# Editing a nanobody against a SymE family toxin

The target is a SymE family type I addiction module toxin from Serratia microhaemolytica: MNTLKYNHDQLGNCIPVLSIEGKDITKAGFTSNAVYVIDKLDTALMLTLLEDEEDIKTVICNCRNNHNQDIALDTVAESGELYLAGEWLIETGLAGQPLDIFVTQGEVIVERAVA

The starting binder is a 123-residue nanobody: QVQLQESGGGLVQAGGSLRLSCAASGRNTFFVAIGWFRQAPGKEREFVTAISADGSPTNYADSVKGRFTISRDNAKNTAYLQMNSLKPEDTAVYYCAGGRFSKSTSAERYHYWGQGTQVTVSS

This is the structural model for those sequences.
């Protein structure tokens, strides 16, 4: 059963964490240091690989020039892990719920599991 | 969430022109690329053209080069497809799509789609 977990930040605050890893993630193109965009949807997270350097620059510019917090960038960890952490995860409605993780080429979707 | 809405389709005689619009509204209206696809009856959906966020066209399908021009107005969150010298073979439902890959001609790389607008070119 996939669920959000909690860890401590460098100041000792308890923060929510979602860690996604495995061969399916790597085969979908999420390899070490690959760049992906995080779309915060109403009831889900969508993670999409950015492969083109110009596309990456375009998203970076948009994130820096825009107060819209529904889009963010991150990189796949050296370990191959997609590591998401922070209070913003609570705002997604995913906390305290079983989660479904769907993986396709260049895309990961995380949403609340259906009962 | 985000909605894409096409407009500007209709019936036109061969040799005529139409201008399609694709308006984005809602949250997360930012796309790295906005593309146009079309699907004729009994055929697979095919790529027509796309435009990046900076306004540079990326590709045109060979069948439309020199006749179609894509543009966008980021202030209005709208992309346009100017279609000139229309042929009966251009008859199709035209779809706009939004994605994260400015160079993709593959529909699978576009995650947001409009409902489509009919273009019919009579001979």
């Amino acid at each position: 059963m996939n669920t959000l977990k909690y860890n401590h930040d460098q100041l000792g605050n308890c923060i929510p964490v979602l860690s996604i890893e495995g061969k399916d993630i790597t085969k979908a193109g999420f390899t070490s240091n690959a760049v992906y965009v995080i779309d915060k949807l109403d009831t889900a997270l969508m993670l999409t690989l950015l492969e083109d350097e110009e596309d990456i620059k375009t998203v970076i510019c948009n994130c820096r020039n825009n107060h819209n917090q529904d889009i963010a960038l991150d990189t796949v960890a050296e370990s191959g892990e997609l590591y998401l952490a922070g209070e913003w995860l609570i705002e997604t409605g995913l906390a305290g719920q079983p989660l479904d993780i769907f993986v396709t080429q260049g895309e990961v979707i995380v949403e609340r599991a259906v009962a | 969430q985000v909605q894409l809405q096409e407009s500007g389709g209709g019936l036109v005689q061969a040799g005529g022109s139409l201008r399609l619009s694709c308006a984005a509204s809602g949250r997360n209206t930012f796309f790295v690329a906005i593309g146009w696809f079309r699907q004729a009856p009994g055929k697979e959906r095919e790529f027509v053209t796309a435009i990046s966020a900076d306004g540079s066209p990326t590709n045109y399908a060979d069948s439309v080069k020199g006749r179609f021009t894509i543009s966008r107005d980021n202030a209005k969150n709208t992309a346009y497809l100017q279609m000139n010298s229309l042929k009966p073979e251009d008859t199709a439902v035209y779809y706009c799509a939004g994605g994260r890959f400015s160079k993709s001609t593959s529909a699978e790389r576009y995650h947001y789609w409009g409902q489509g607008t009919q273009v019919t070119v009579s001979s």

The site includes a helical stretch of the target (Glu54, Asp55, Thr58, Val59, Asn62), strand residues (Val37, Asp39, Met46, Thr48, Ile71, Glu107) and loop residues such as Leu50 and Asp70. Numbering is sequential along each chain and follows no antibody scheme.

All structures and outcomes here are a model's predictions, plausible but untested by experiment. Each mutant makes one edit to the current lead, the best design so far.

## Asp54 to Ser

Asp54, in CDR2, has no assignable contacts, because the starting design has no reliable pose. Ser is predicted to be strongly beneficial, and this mutant becomes the current lead. Ser54 lies loosely against target Glu54, Asp55 and Thr58. The edit probably relieves repulsion from that acidic helix and takes up less room.

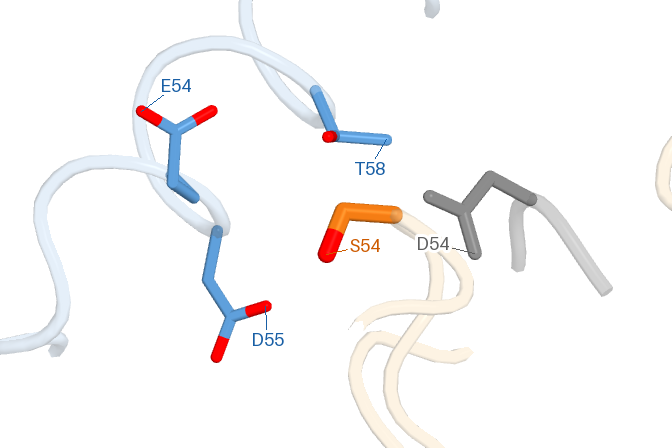
Asp54 to Ser near target Glu54, Asp55 and Thr58, with the old side chain gray, the new one orange and the target blue. These views use one predicted model apiece and draw its polar contacts as dashes; some don't hold up in repeat predictions, and the text doesn't count them.

## Phe101 to Thr

In CDR3, Phe101 rests on target Thr48 and Gly106. The mutant scores below the current lead. Thr keeps Thr48 and hydrogen bonds to the target's Leu49 backbone, but seems too short to cover Gly106.

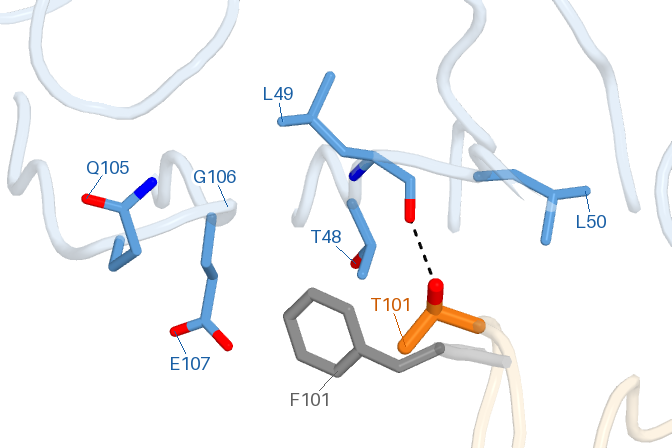
Phe101 to Thr, with target Thr48, Leu49 and Gly106.

## Ser102 to Val

Ser102, also in CDR3, hydrogen bonds to target Asp55. Val is predicted to be deleterious. It packs against target Leu50 but has no hydroxyl to offer the carboxylate, which may be the greater loss.

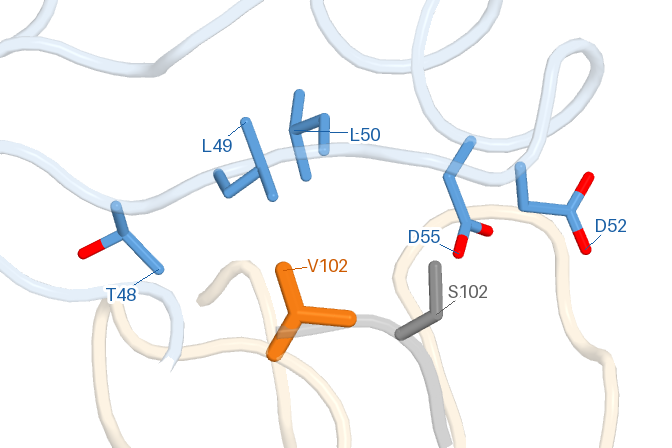
Ser102 to Val beside target Leu50 and Asp55.

## Asn28 to Thr

Asn28 in CDR1 lies against target Asp70 and hydrogen bonds to its backbone. This mutant ranks far lower. Thr only grazes target Gln69, Asp70 and Ile71, suggesting that the longer amide helps secure the loop.

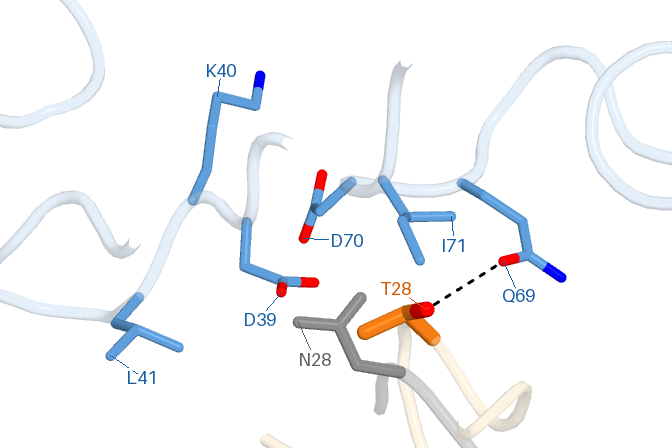
Asn28 to Thr near target Gln69, Asp70 and Ile71.

## Ser52 to Phe

CDR2's Ser52 makes light contact with target Asp55. Phe is predicted to be strongly deleterious. The model no longer settles on a pose, perhaps because a ring cannot fit beside the helix.

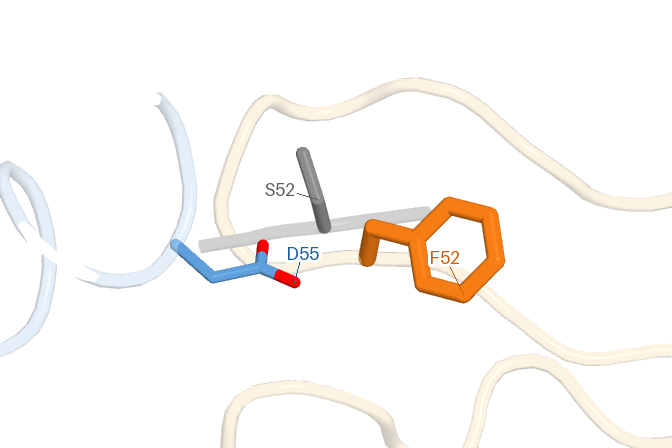
Ser52 to Phe, with target Asp55.

## Phe101 to Ser

Phe101 still covers target Thr48 and Gly106. With Ser here, the design ranks lower. The small side chain only brushes target Thr48 and Leu49, and binder Ser102 loses its bond to Asp55. As with Thr, the ring's broad surface appears to be missed.

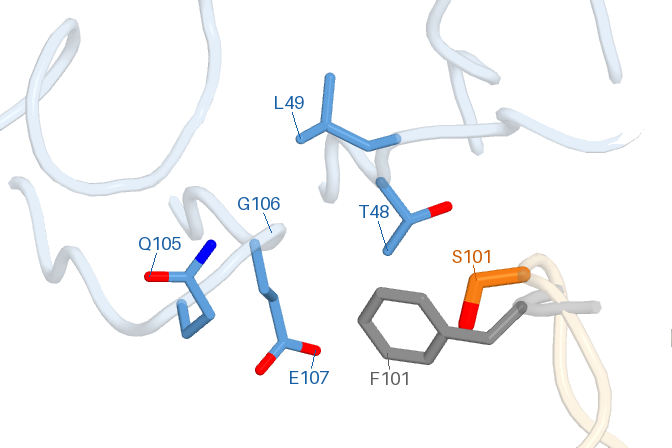
Phe101 to Ser near target Thr48, Leu49 and Gly106.

## Ser52 to Arg

Ser52 sits just within reach of target Asp55. The Arg mutant scores far below the current lead. It forms salt bridges with target Asp52 and Asp55, while binder Arg100 stops packing on target Asp39. The contacts do not explain so large a drop, though bulk may again be responsible.

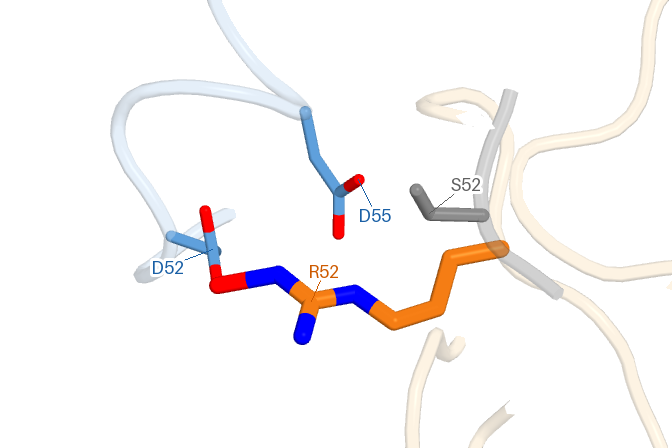
Ser52 to Arg beside target Asp52 and Asp55.

## Phe30 to Tyr

Phe30 in CDR1 nestles among target Thr58, Val59, Asn62 and Ile71, and its backbone hydrogen bonds to Gln69. The edit is predicted to be deleterious. Tyr adds a hydrogen bond to Asn62 but gives up Thr58 and Gln69, so the hydroxyl may unseat the ring.

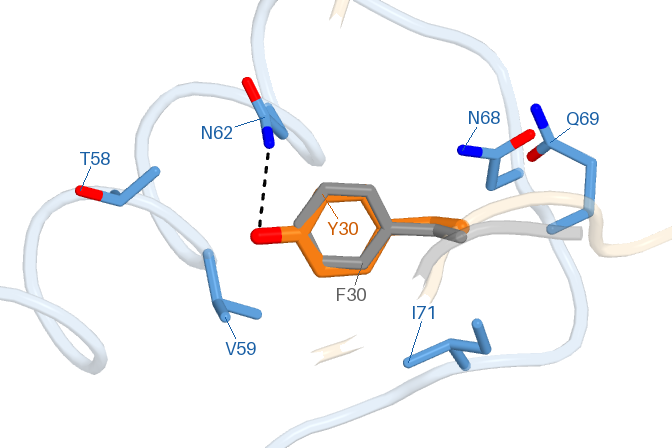
Phe30 to Tyr among target Thr58, Val59, Asn62 and Ile71.

## Ser102 to Asn

Ser102's partner is the target's Asp55 carboxylate. Asn scores below the current lead. Although it can donate hydrogen bonds, it merely skims target Leu49 through Asp52 and Asp55. Together with Val, this suggests that the spot suits a short hydroxyl.

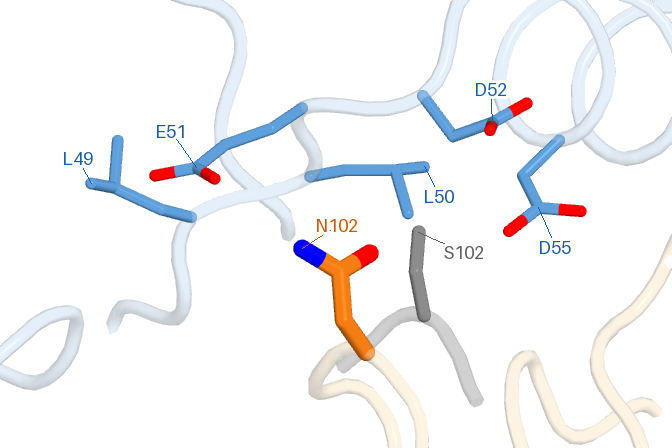
Ser102 to Asn near target Leu50, Asp52 and Asp55.

## His111 to Met

His111 in CDR3 touches target Met46 and hydrogen bonds to Glu107. The mutant ranks lower. Met preserves the Met46 packing but lacks a donor for Glu107, a likely reason for the decline.

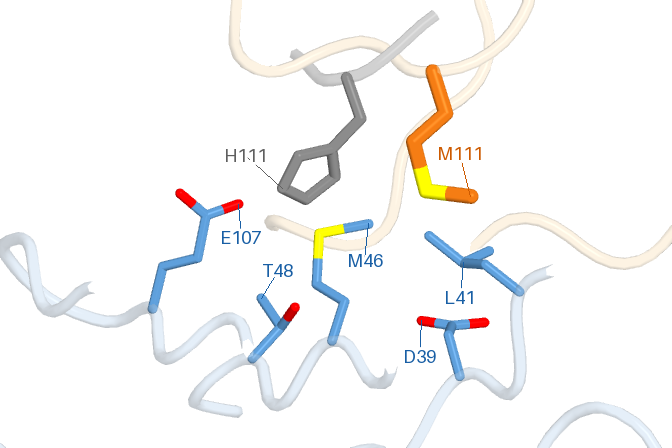
His111 to Met, with target Met46 and Glu107.

## Arg100 to Phe

Arg100 in CDR3 packs against target Asp39 and Thr48 and forms a salt bridge with Asp39. Phe is predicted to be beneficial, and the mutant becomes the current lead. The ring retains both packing partners and adds target Val37 and Ile71, while binder Ser52 and Ala53 gain hydrogen bonds to Asp55. Covering this partly hydrophobic patch seems worth more than the salt bridge.

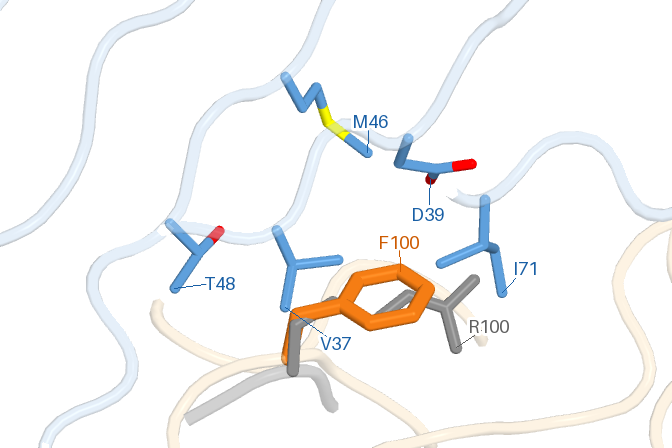
Arg100 to Phe against target Val37, Asp39, Thr48 and Ile71.

## Ala53 to Pro

Ala53 in CDR2 touches target Thr58 and makes a backbone hydrogen bond to Asp55. Pro ranks far lower. It keeps only faint contact with Asp55, and binder Phe100 loses target Val37 and Ile71. Proline has no backbone NH to donate, and its rigidity may also distort the loop.

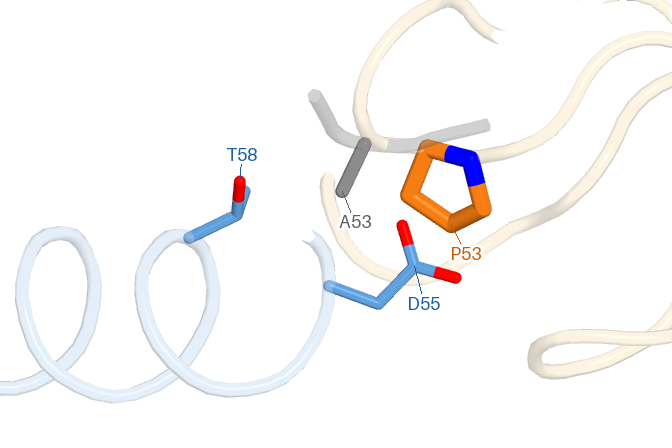
Ala53 to Pro near target Asp55 and Thr58.

## Ser54 to Tyr

Ser54 now packs against target Glu54 and Asp55, bonding to Asp55 through both side chain and backbone. Tyr is predicted to be strongly deleterious. The pose shifts, leaving the ring on target Thr58, and binder Ser52 and Ala53 lose their bonds to Asp55. The ring is probably too large for the original arrangement.

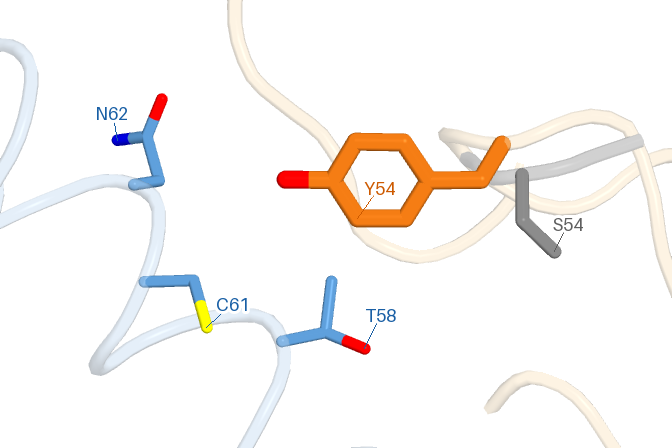
Ser54 to Tyr near target Thr58, Cys61 and Asn62, with the old binder overlaid on the new pose.

## Ser54 to Asn

The same Ser54 holds target Asp55 and touches Glu54. This mutant scores far below the current lead. The binder moves, Asn finds no lasting contact, and binder Ser52 and Ala53 again release Asp55. Since Asn is uncharged, Ser's advantage over the original Asp probably involves size as well as charge.

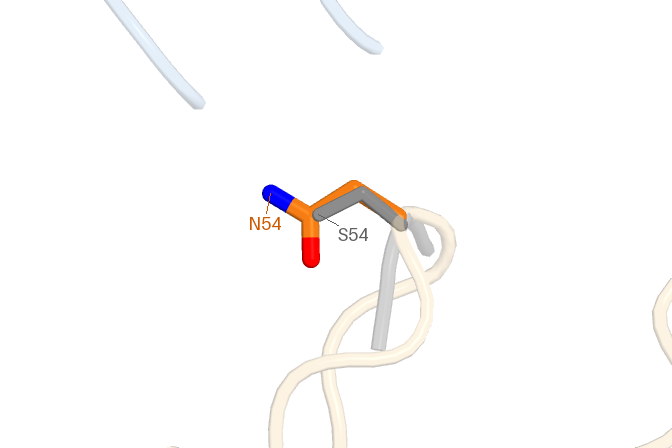
Ser54 to Asn, with the old binder overlaid on the new pose and no target residue close enough to draw.

## Phe100 to Met

Phe100 spans target Val37, Asp39, Thr48 and Ile71. Met is predicted to be neutral, so Phe stays. Met keeps all those partners except Ile71, suggesting that a sizeable hydrophobic side chain suffices without being aromatic.

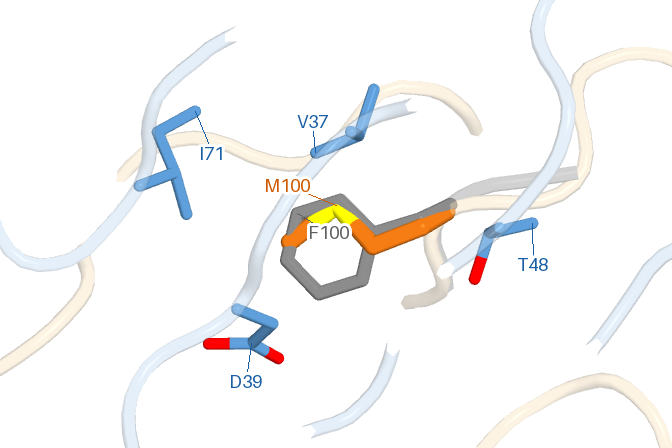
Phe100 to Met, with target Val37, Asp39, Thr48 and Ile71.

## Phe30 to Ser

In the current lead, Phe30 contacts target Val59, Asn62 and Ile71. The Ser mutant ranks far lower. No dependable pose remains, which points to the ring as a hydrophobic anchor.

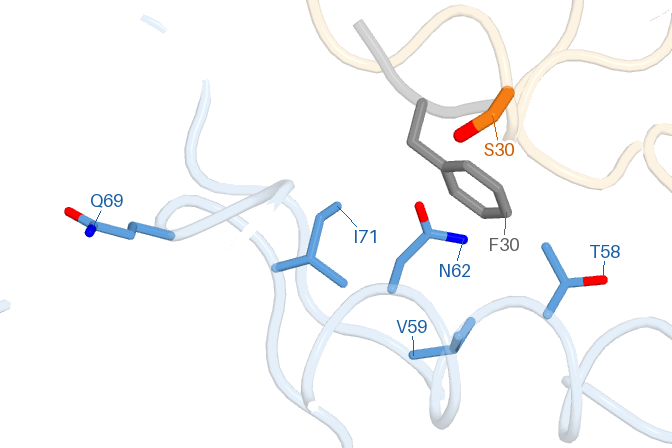
Phe30 to Ser near target Val59, Asn62 and Ile71.

## Thr29 to Val

Thr29 in CDR1 has no consistent contact with the target. Val scores above the current lead and is carried forward. It only grazes target Gln69, Asp70 and Ile71, but its neighbors gain. Binder Arg27 forms a salt bridge with target Asp39, Asn28 pairs backbone to backbone with Asp70, and Phe30 regains Thr58. The benefit may be indirect, through a better seated loop.

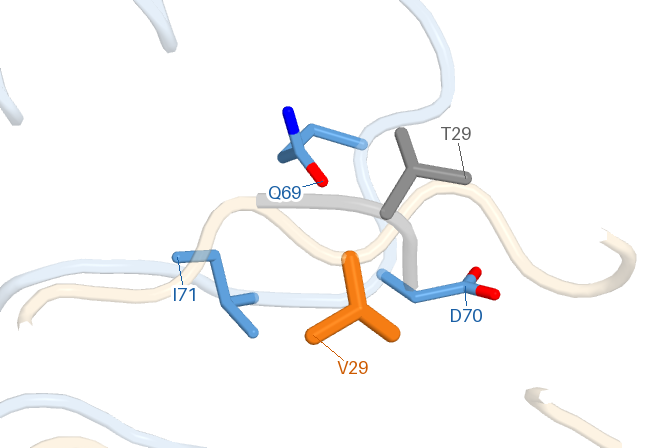
Thr29 to Val beside target Gln69, Asp70 and Ile71.

## Ser52 to Tyr

Ser52 now hydrogen bonds to target Asp55. Tyr is predicted to be deleterious. The bond disappears and binder Ser54 stops packing on Asp55, although binder Lys103 gains a salt bridge with target Asp52. Like Phe and Arg, Tyr seems too bulky here.

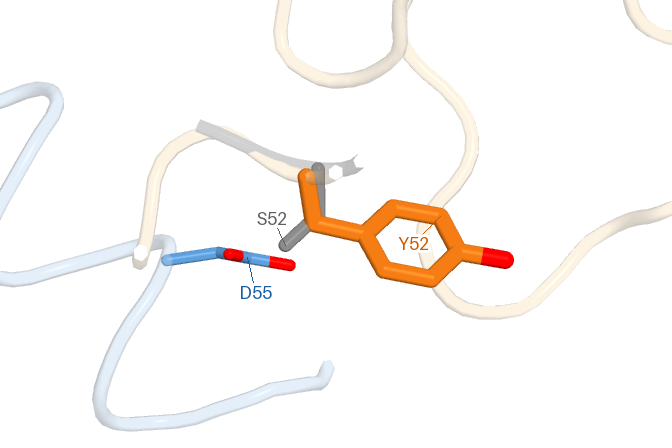
Ser52 to Tyr, with target Asp55.

## Arg27 to Lys

Arg27 in CDR1 forms salt bridges with target Asp39 and Asp70, packs against Asp70 and hydrogen bonds to the Lys40 backbone. The mutant ranks about level with the current lead, which keeps Arg. Lys retains everything but the Asp70 salt bridge, so either positive side chain appears to serve.

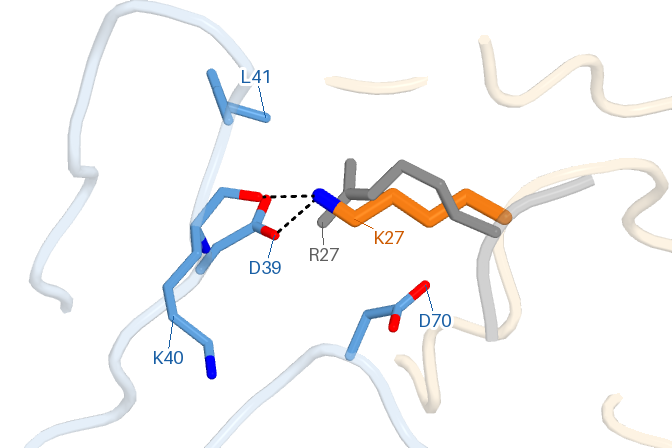
Arg27 to Lys among target Asp39, Lys40 and Asp70.

## The final design

The best design combines Asp54 to Ser, Arg100 to Phe and Thr29 to Val. It ranks far above the start and has a confidently predicted interface.

Its sequence is: QVQLQESGGGLVQAGGSLRLSCAASGRNVFFVAIGWFRQAPGKEREFVTAISASGSPTNYADSVKGRFTISRDNAKNTAYLQMNSLKPEDTAVYYCAGGFFSKSTSAERYHYWGQGTQVTVSS

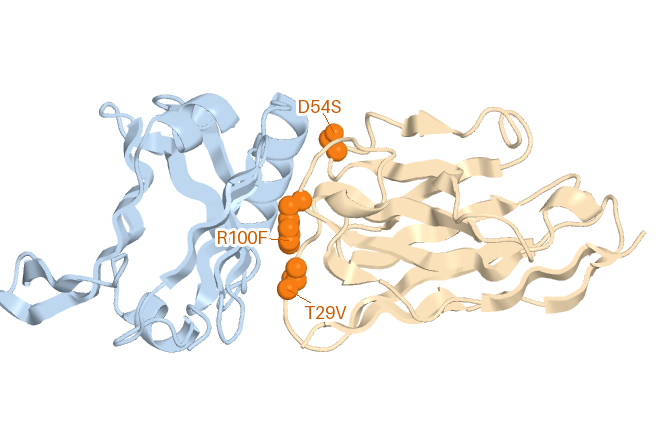
The final complex, with the target pale blue, the binder pale orange and the changed side chains as orange spheres.

## What this target wants

At the target's acidic helix, the predictions favor small binder residues that donate hydrogen bonds. Ser52, Ser54, Ser102 and the backbone of Ala53 all converge on target Asp55. Larger side chains at those serines rank lower, even one that makes salt bridges, as do Asp at 54 and Pro at 53.

Beside this polar cluster, the predictions favor hydrophobic cover. Binder Phe30 lies on target Thr58, Val59 and Asn62, Phe or Met at 100 covers Val37 and Thr48, and Phe101 reaches Thr48 and Gly106. Small polar residues at 30 or 101, Tyr at 30 and Arg at 100 are best avoided.

Elsewhere, the model prefers Val to Thr at binder position 29, Asn28 against target Asp70 and His111 bonded to target Glu107. At binder position 27, it accepts either Arg or Lys facing target Asp39.